Shaping a minibinder against a YHS domain-containing protein

The target is a YHS domain-containing protein from Hyphomicrobiales, or possibly one domain of it: MRTPRLFGPLLGIACAGLLAGAAQATPGLTERVVSDPASGIALYGYDPVAYFTDGRPVQGRRDIEVEWGGAAWRFESEANRAAFLSKPEAYAPRYGGYDPRAVARGVAAAGHPLLFRISGDRLYLFRSPEDRDAAANLREADAAWPKLRRQLIEN

The starting design is a helical minibinder of 81 residues: GITLHPYFRAVQRAFREVEDDDDEEIREQVDAAREGFDELFLALLESDLSAEESFARLREFLRENAGDIEGFDPEALARLI

Predicted structure:
Amino acid sequence: MRTPRLFGPLLGIACAGLLAGAAQATPGLTERVVSDPASGIALYGYDPVAYFTDGRPVQGRRDIEVEWGGAAWRFESEANRAAFLSKPEAYAPRYGGYDPRAVARGVAAAGHPLLFRISGDRLYLFRSPEDRDAAANLREADAAWPKLRRQLIEN
Amino acid sequence: GITLHPYFRAVQRAFREVEDDDDEEIREQVDAAREGFDELFLALLESDLSAEESFARLREFLRENAGDIEGFDPEALARLI
Repeated sequence: MRTPRLFGPLLGIACAGLLAGAAQATPGLTERVVSDPASGIALYGYDPVAYFTDGRPVQGRRDIEVEWGGAAWRFESEANRAAFLSKPEAYAPRYGGYDPRAVARGVAAAGHPLLFRISGDRLYLFRSPEDRDAAANLREADAAWPKLRRQLIEN
Repeated sequence: GITLHPYFRAVQRAFREVEDDDDEEIREQVDAAREGFDELFLALLESDLSAEESFARLREFLRENAGDIEGFDPEALARLI
């Protein structure tokens, strides 16, 4: 059944875009995410769902991939890819994966995929262990992020 | 409404918590149950079933296929939803 594999995941998830959830999963460049500038791979290939399911950073597989938010995302399993496409905003890191302390200051400093926290059922990435352990600037980052995101998308 | 994502995450985390690389029997039980659970989850995401029906199918699957795994409690996971 090779045709369902080619159409099922893509068409099912993309055609679920006719449903409200999937439509949000495939919007244009309304999101900005930390990615490898040479390859366009989000979070340097780490699986955004695995942070929640495994509680640790896990490298995604090259052959299990989708494009979302202007970057390519990789997953450890087909189930993780499907979960992400069904509700990307639940798994994509807050602030596009930029460090919250830097975001609070209006600066887009890339978070490191190995330096993470899950708080309020959302993923956060940090530039340093000190920033992760402090975890102090989330309210300030919330306030600053909408403007910084627009600047990142427009430029 | 009831969403499958919190349940999916909780189940996967529970599999990781009972996984034991040094006990091949437990590792094989967890691997088999996870593989079947993943397949069912994928099918349900593409189905016309309601969230409630989908949850019931996933819970029943865990009772039948993972209920014997030491430390894994399908009924406790159902309370997270």

The site is mostly helical, formed by target residues Phe52 to Asp54 and Glu76 to Tyr91. From the binder's first helix, His5, Phe8 and Arg9 cover a patch that includes target Phe52, Thr53, Ala83 and Tyr91, while binder Gln12, Arg13 and Arg16 run along the target's Phe52 to Asp54. From its second helix, Asp38, Phe41, Leu42 and Leu45 face the target's small Ala79, Ala82, Ala83 and Ser86. All structures and binding effects here are predictions, and experiments might show otherwise.

The first variant makes the binder substitution F41V and ranks worse than the starting design. Phe41 rests on target Ala83, whereas the valine variant cannot be placed reliably. Alanine projects very little, so valine may be too short to reach it.

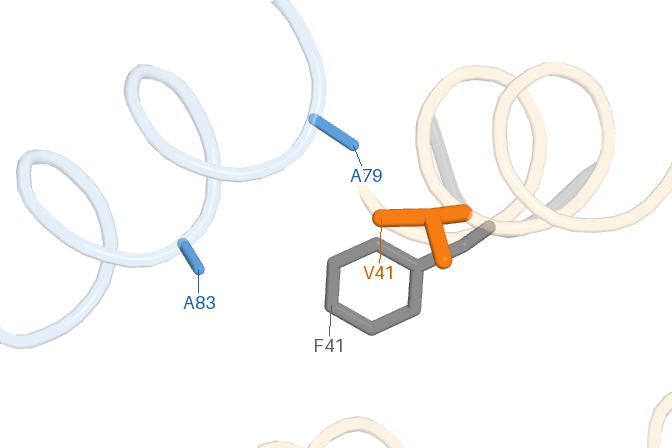
F41V overlaid on the earlier pose near target Ala79 and Ala83, with the old side chain gray, the new one orange and target residues blue. Dashes in these pictures mark polar contacts in a single prediction; the description keeps to bonds found in a majority of the models.

R16N and D38I together come out behind the starting design in the prediction. Arg16 forms salt bridges with target Asp54 and Glu76, and binder Asp38 lies against target Ala79. Neutral asparagine cannot pair charges in this way, but the new binding geometry is uncertain and either substitution could be responsible.

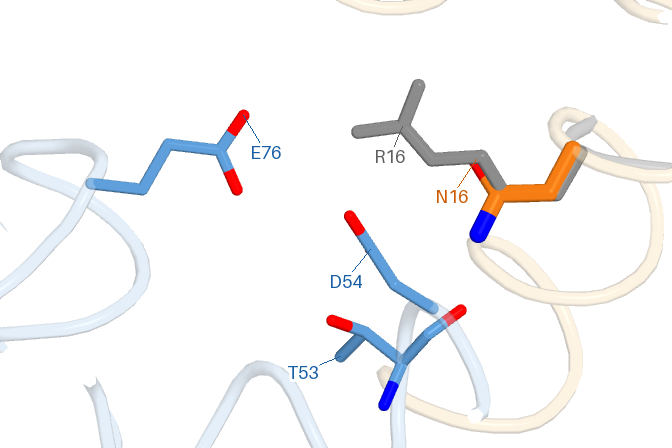
R16N superimposed on the earlier pose, with target Thr53, Asp54 and Glu76.

Combining R13Q, L42W and L45H is predicted to be very damaging. Arg13 hydrogen bonds to the backbone of target Phe52, and the leucines cover target Ala79, Ala82 and Ser86. No dependable arrangement emerges for the variant. Bulky tryptophan and polar histidine may fit this surface poorly, though their effects cannot be separated from that of R13Q.

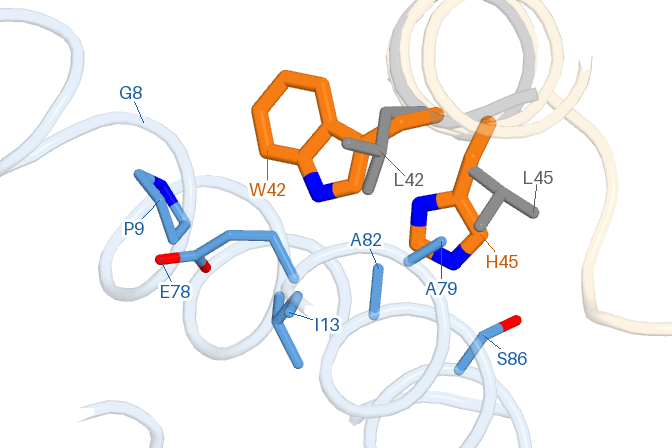
L42W and L45H overlaid on the earlier pose, with target residues including Glu78, Ala79, Ala82 and Ser86.

With Y7F, L42I and A78L, predicted affinity is much higher, and this becomes the best design so far. Leu42 touches target Ala79 and Ala82, while Ile42, branching nearer the backbone, meets target Glu78 and Ala79. Binder Arg9 also gains a hydrogen bond to target Tyr91. Binder positions 7 and 78 make no lasting target contact before or after, so their more hydrophobic side chains may act through the binder's own fold. No single substitution can take the credit, and all three are carried forward.

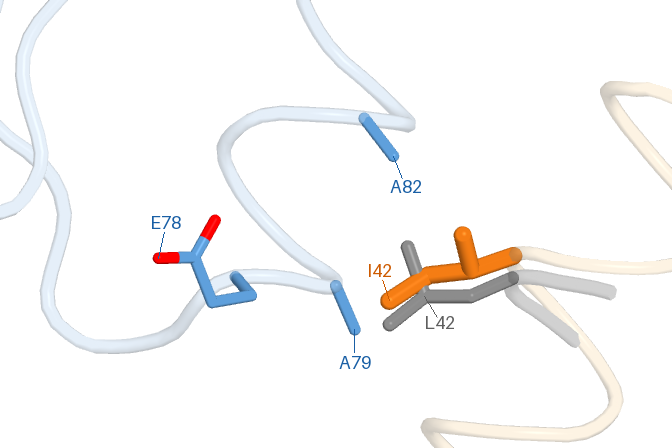
L42I beside target Glu78, Ala79 and Ala82.

Q12E ranks far worse than this new best design so far. Gln12 sits against target Thr53, and with glutamate the binder has no convincing placement. The side chains are nearly identical in shape, which points to charge: a carboxylate is costly to shield from water and might be repelled by target Asp54.

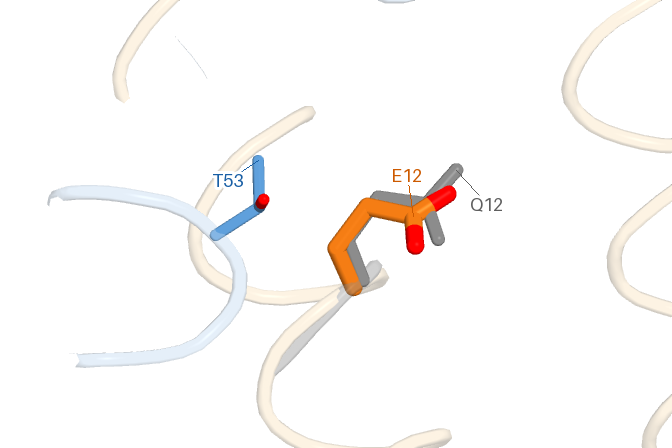
Q12E superimposed on the earlier pose, with target Thr53.

The pair F8Y and L45Y comes out far behind in the prediction. Phe8 spans target Thr53, Ala79 and Ala83, and binder Leu45 contacts target Ala82 and Ser86. The new contacts are unresolved. A hydroxyl at position 8 could be buried without a partner, or a ring at position 45 could crowd the target helix.

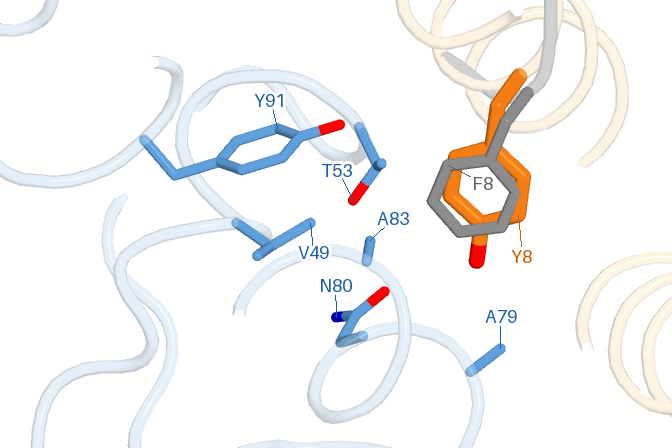
F8Y overlaid on the earlier pose, among target residues including Thr53, Ala79, Ala83 and Tyr91.

Predicted affinity is much lower when F8H, D38P and F41Y are made together. The original residues collectively cover target Thr53, Ala79 and Ala83, and the variant finds no reliable fit. Both rings become more polar, and proline tends to disrupt a helix, so there are several plausible causes.

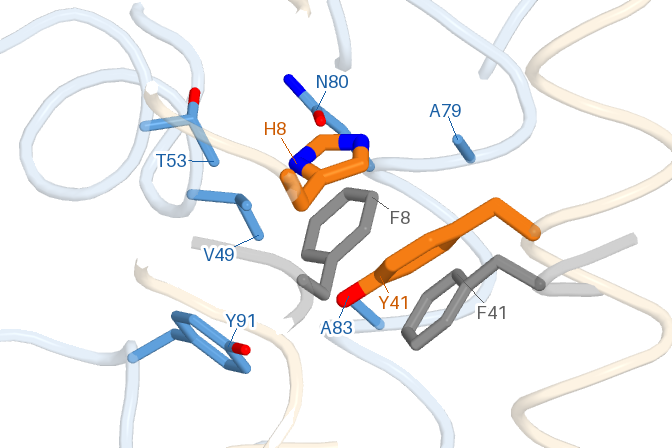
F8H and F41Y with target Val49, Thr53, Ala79, Asn80, Ala83 and Tyr91.

H5L is predicted to be damaging. His5 touches target Ala83 and Tyr91 and hydrogen bonds to target Ser86 and Tyr91. Leucine still nestles against target Ala83, Lys87 and Tyr91, but cannot make those bonds, and binder Arg9 loses its hold on target Tyr91. Nonpolar contact alone seems a poor exchange for histidine's polar ring.

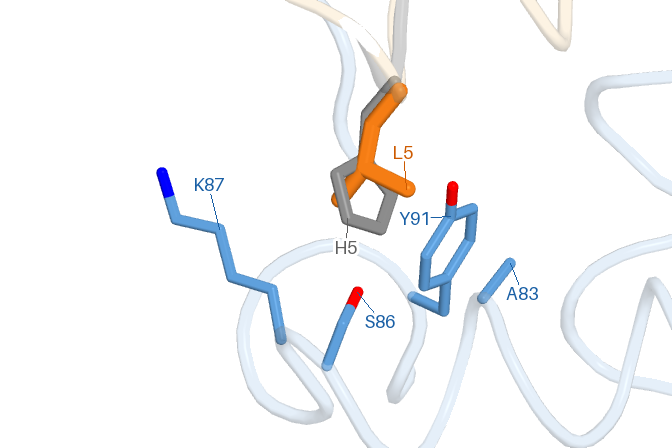
H5L with target Ala83, Ser86, Lys87 and Tyr91.

The I42R variant ranks far worse. Arginine keeps isoleucine's contact with target Glu78 but trades target Ala79 for Ala82, and binder Phe8 comes away from target Ala83. Despite the opposite charges, no salt bridge to that glutamate appears. The long, charged side chain probably disturbs the close fit over the alanines.

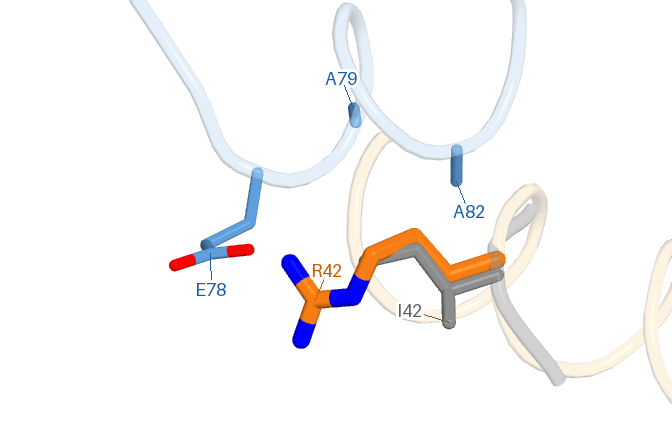
I42R beside target Glu78, Ala79 and Ala82.

H5T comes out behind in the prediction. Threonine retains only the contact with target Tyr91, without histidine's hydrogen bonds, and binder Arg9 loses its bond to the same tyrosine. A new contact between binder Phe41 and target Ala82 apparently does not compensate. Together with H5L, this suggests that position 5 needs both reach and hydrogen bonding.

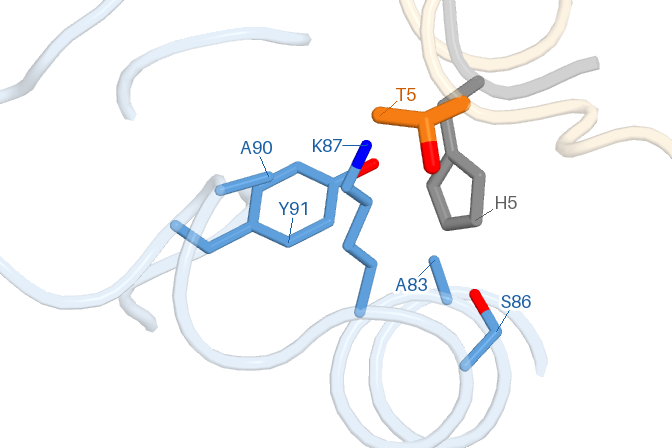
H5T with target Ala83, Ser86, Lys87, Ala90 and Tyr91.

L45F alone lowers predicted affinity sharply. Leu45 fits against target Ala82 and Ser86, but the phenylalanine variant yields no trustworthy complex. Both residues are hydrophobic, so size or shape is the likely problem. That reading also fits the earlier variants containing histidine or tyrosine here.

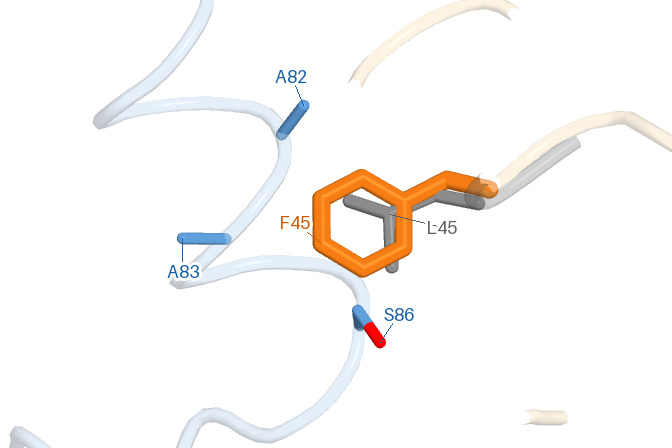
L45F superimposed on the earlier pose, with target Ala82, Ala83 and Ser86.

R9Y with F41L is predicted to be strongly damaging. Arg9 lies along target Phe52 and Tyr91, hydrogen bonding to the latter, and binder Phe41 covers target Ala83. Where the variant sits is unclear. Losing the ring at position 41 echoes F41V, although a rigid tyrosine at position 9 may also contribute.

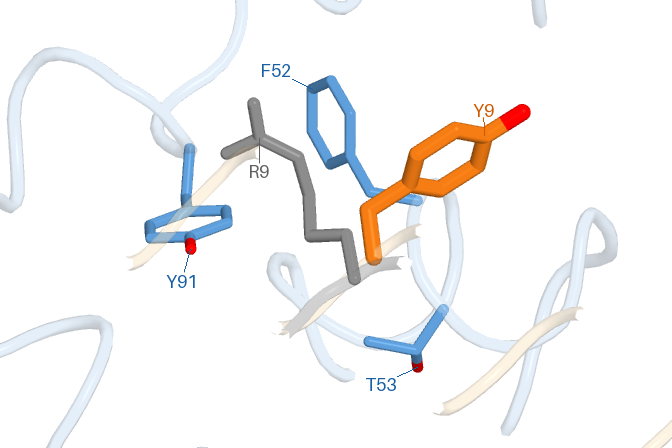
R9Y overlaid on the earlier pose, with target Phe52, Thr53 and Tyr91.

A variant carrying R13L and I42V ranks far worse. Beforehand, Arg13 bonds to the backbone of target Phe52, and binder Ile42 meets target Glu78 and Ala79. Afterwards the binder docks differently, with its Leu13 grazing target Asp36 and its Val42 against target Leu114. Either the lost hydrogen bond or the smaller side chain at 42 could undermine the original arrangement.

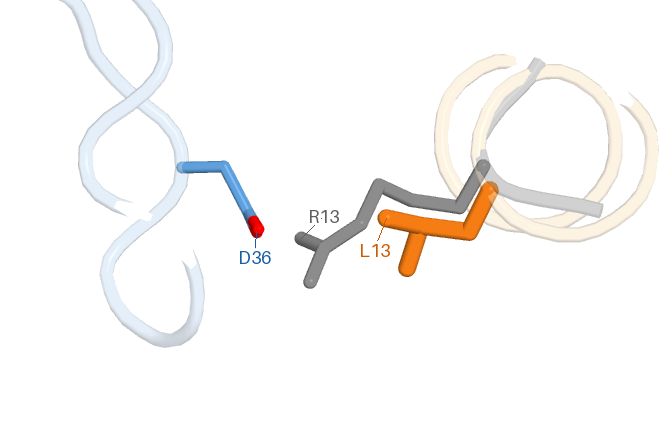
R13L near target Asp36, with the earlier binder superimposed on the new pose.

R9I is predicted to be advantageous and is kept in the best design so far. Isoleucine gives up arginine's hydrogen bond to target Tyr91, but still contacts target Phe52 and Tyr91 and adds Thr53. A compact hydrophobic side chain seems to suit these aromatic rings and the threonine methyl group. The arginine's bond thus looks dispensable, and its loss is unlikely to explain the results at position 5.

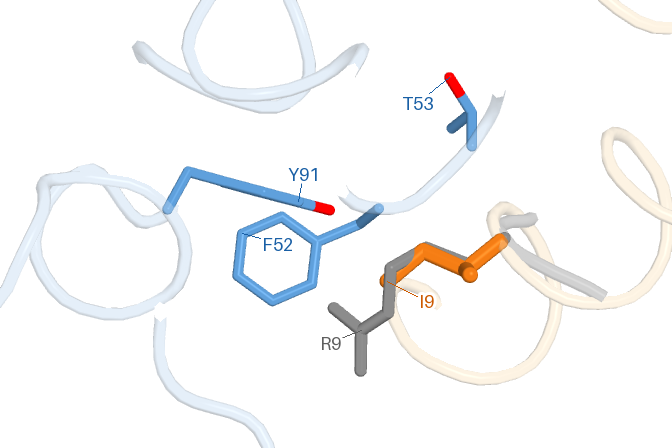
R9I with target Phe52, Thr53 and Tyr91.

Adding P6Q and R59E brings the design out ahead in the prediction, and both are carried forward. Pro6 has no persistent target contact, and Gln6 only brushes target Asp121. Binder position 59, in the third helix, has no stable contact in either form. The contacts do not explain the gain, which might reflect a steadier first helix or altered surface charge.

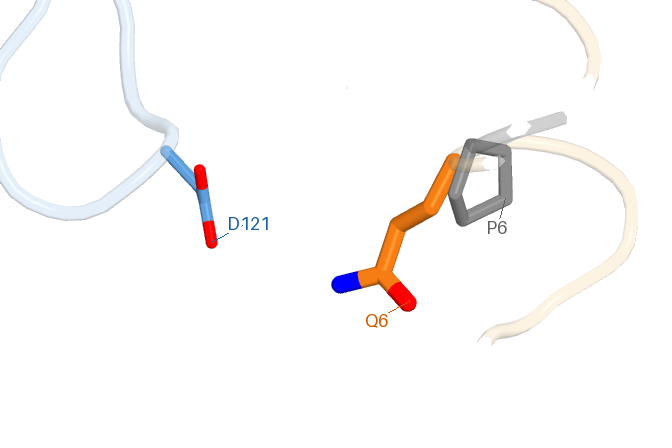
P6Q near target Asp121.

E46Q is predicted to be tolerated, ranking about level with the best design so far, and is not kept. Neither glutamate nor glutamine at this position in the binder's second helix engages the target consistently, which may be why the charge matters little.

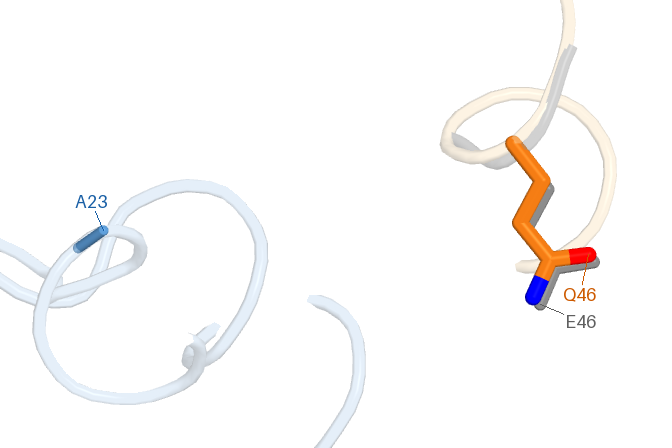
E46Q with target Ala23.

The best design overall carries P6Q, Y7F, R9I, L42I, R59E and A78L. It ranks far better than the starting design, and its interface is predicted with confidence.

Its sequence is: GITLHQFFIAVQRAFREVEDDDDEEIREQVDAAREGFDELFIALLESDLSAEESFARLEEFLRENAGDIEGFDPEALLRLI

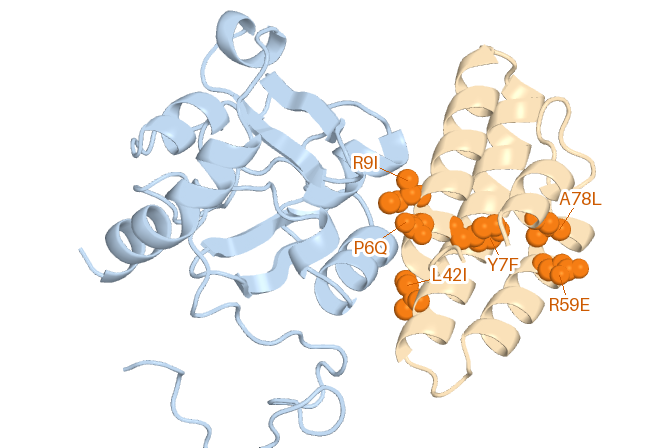
The whole final complex, with the target pale blue, the binder pale orange and side chains that differ from the start as orange spheres.

The predictions favor a binder that lays two helices closely over the target's alanines and the neighboring Phe52, Thr53 and Tyr91. On the binder's first helix, they favor histidine at 5 for hydrogen bonds to target Ser86 and Tyr91, hydrophobic isoleucine at 9, and neutral glutamine at 12 against target Thr53. Binder Phe8 and Arg13 supply nonpolar contact and a bond to the target backbone, respectively, though neither is varied alone. Binder Arg16 is a less certain asset, since it ends up without its salt bridges and near the like charge of target Arg56.

On the second helix, the preferred set is phenylalanine at 41 over target Ala83, with medium aliphatic side chains at 42 and 45: isoleucine, which arrives alongside other substitutions, and leucine. The predictions argue against leucine or threonine at 5, negative charge at 12, a small side chain at 41, arginine at 42 and an aromatic ring at 45.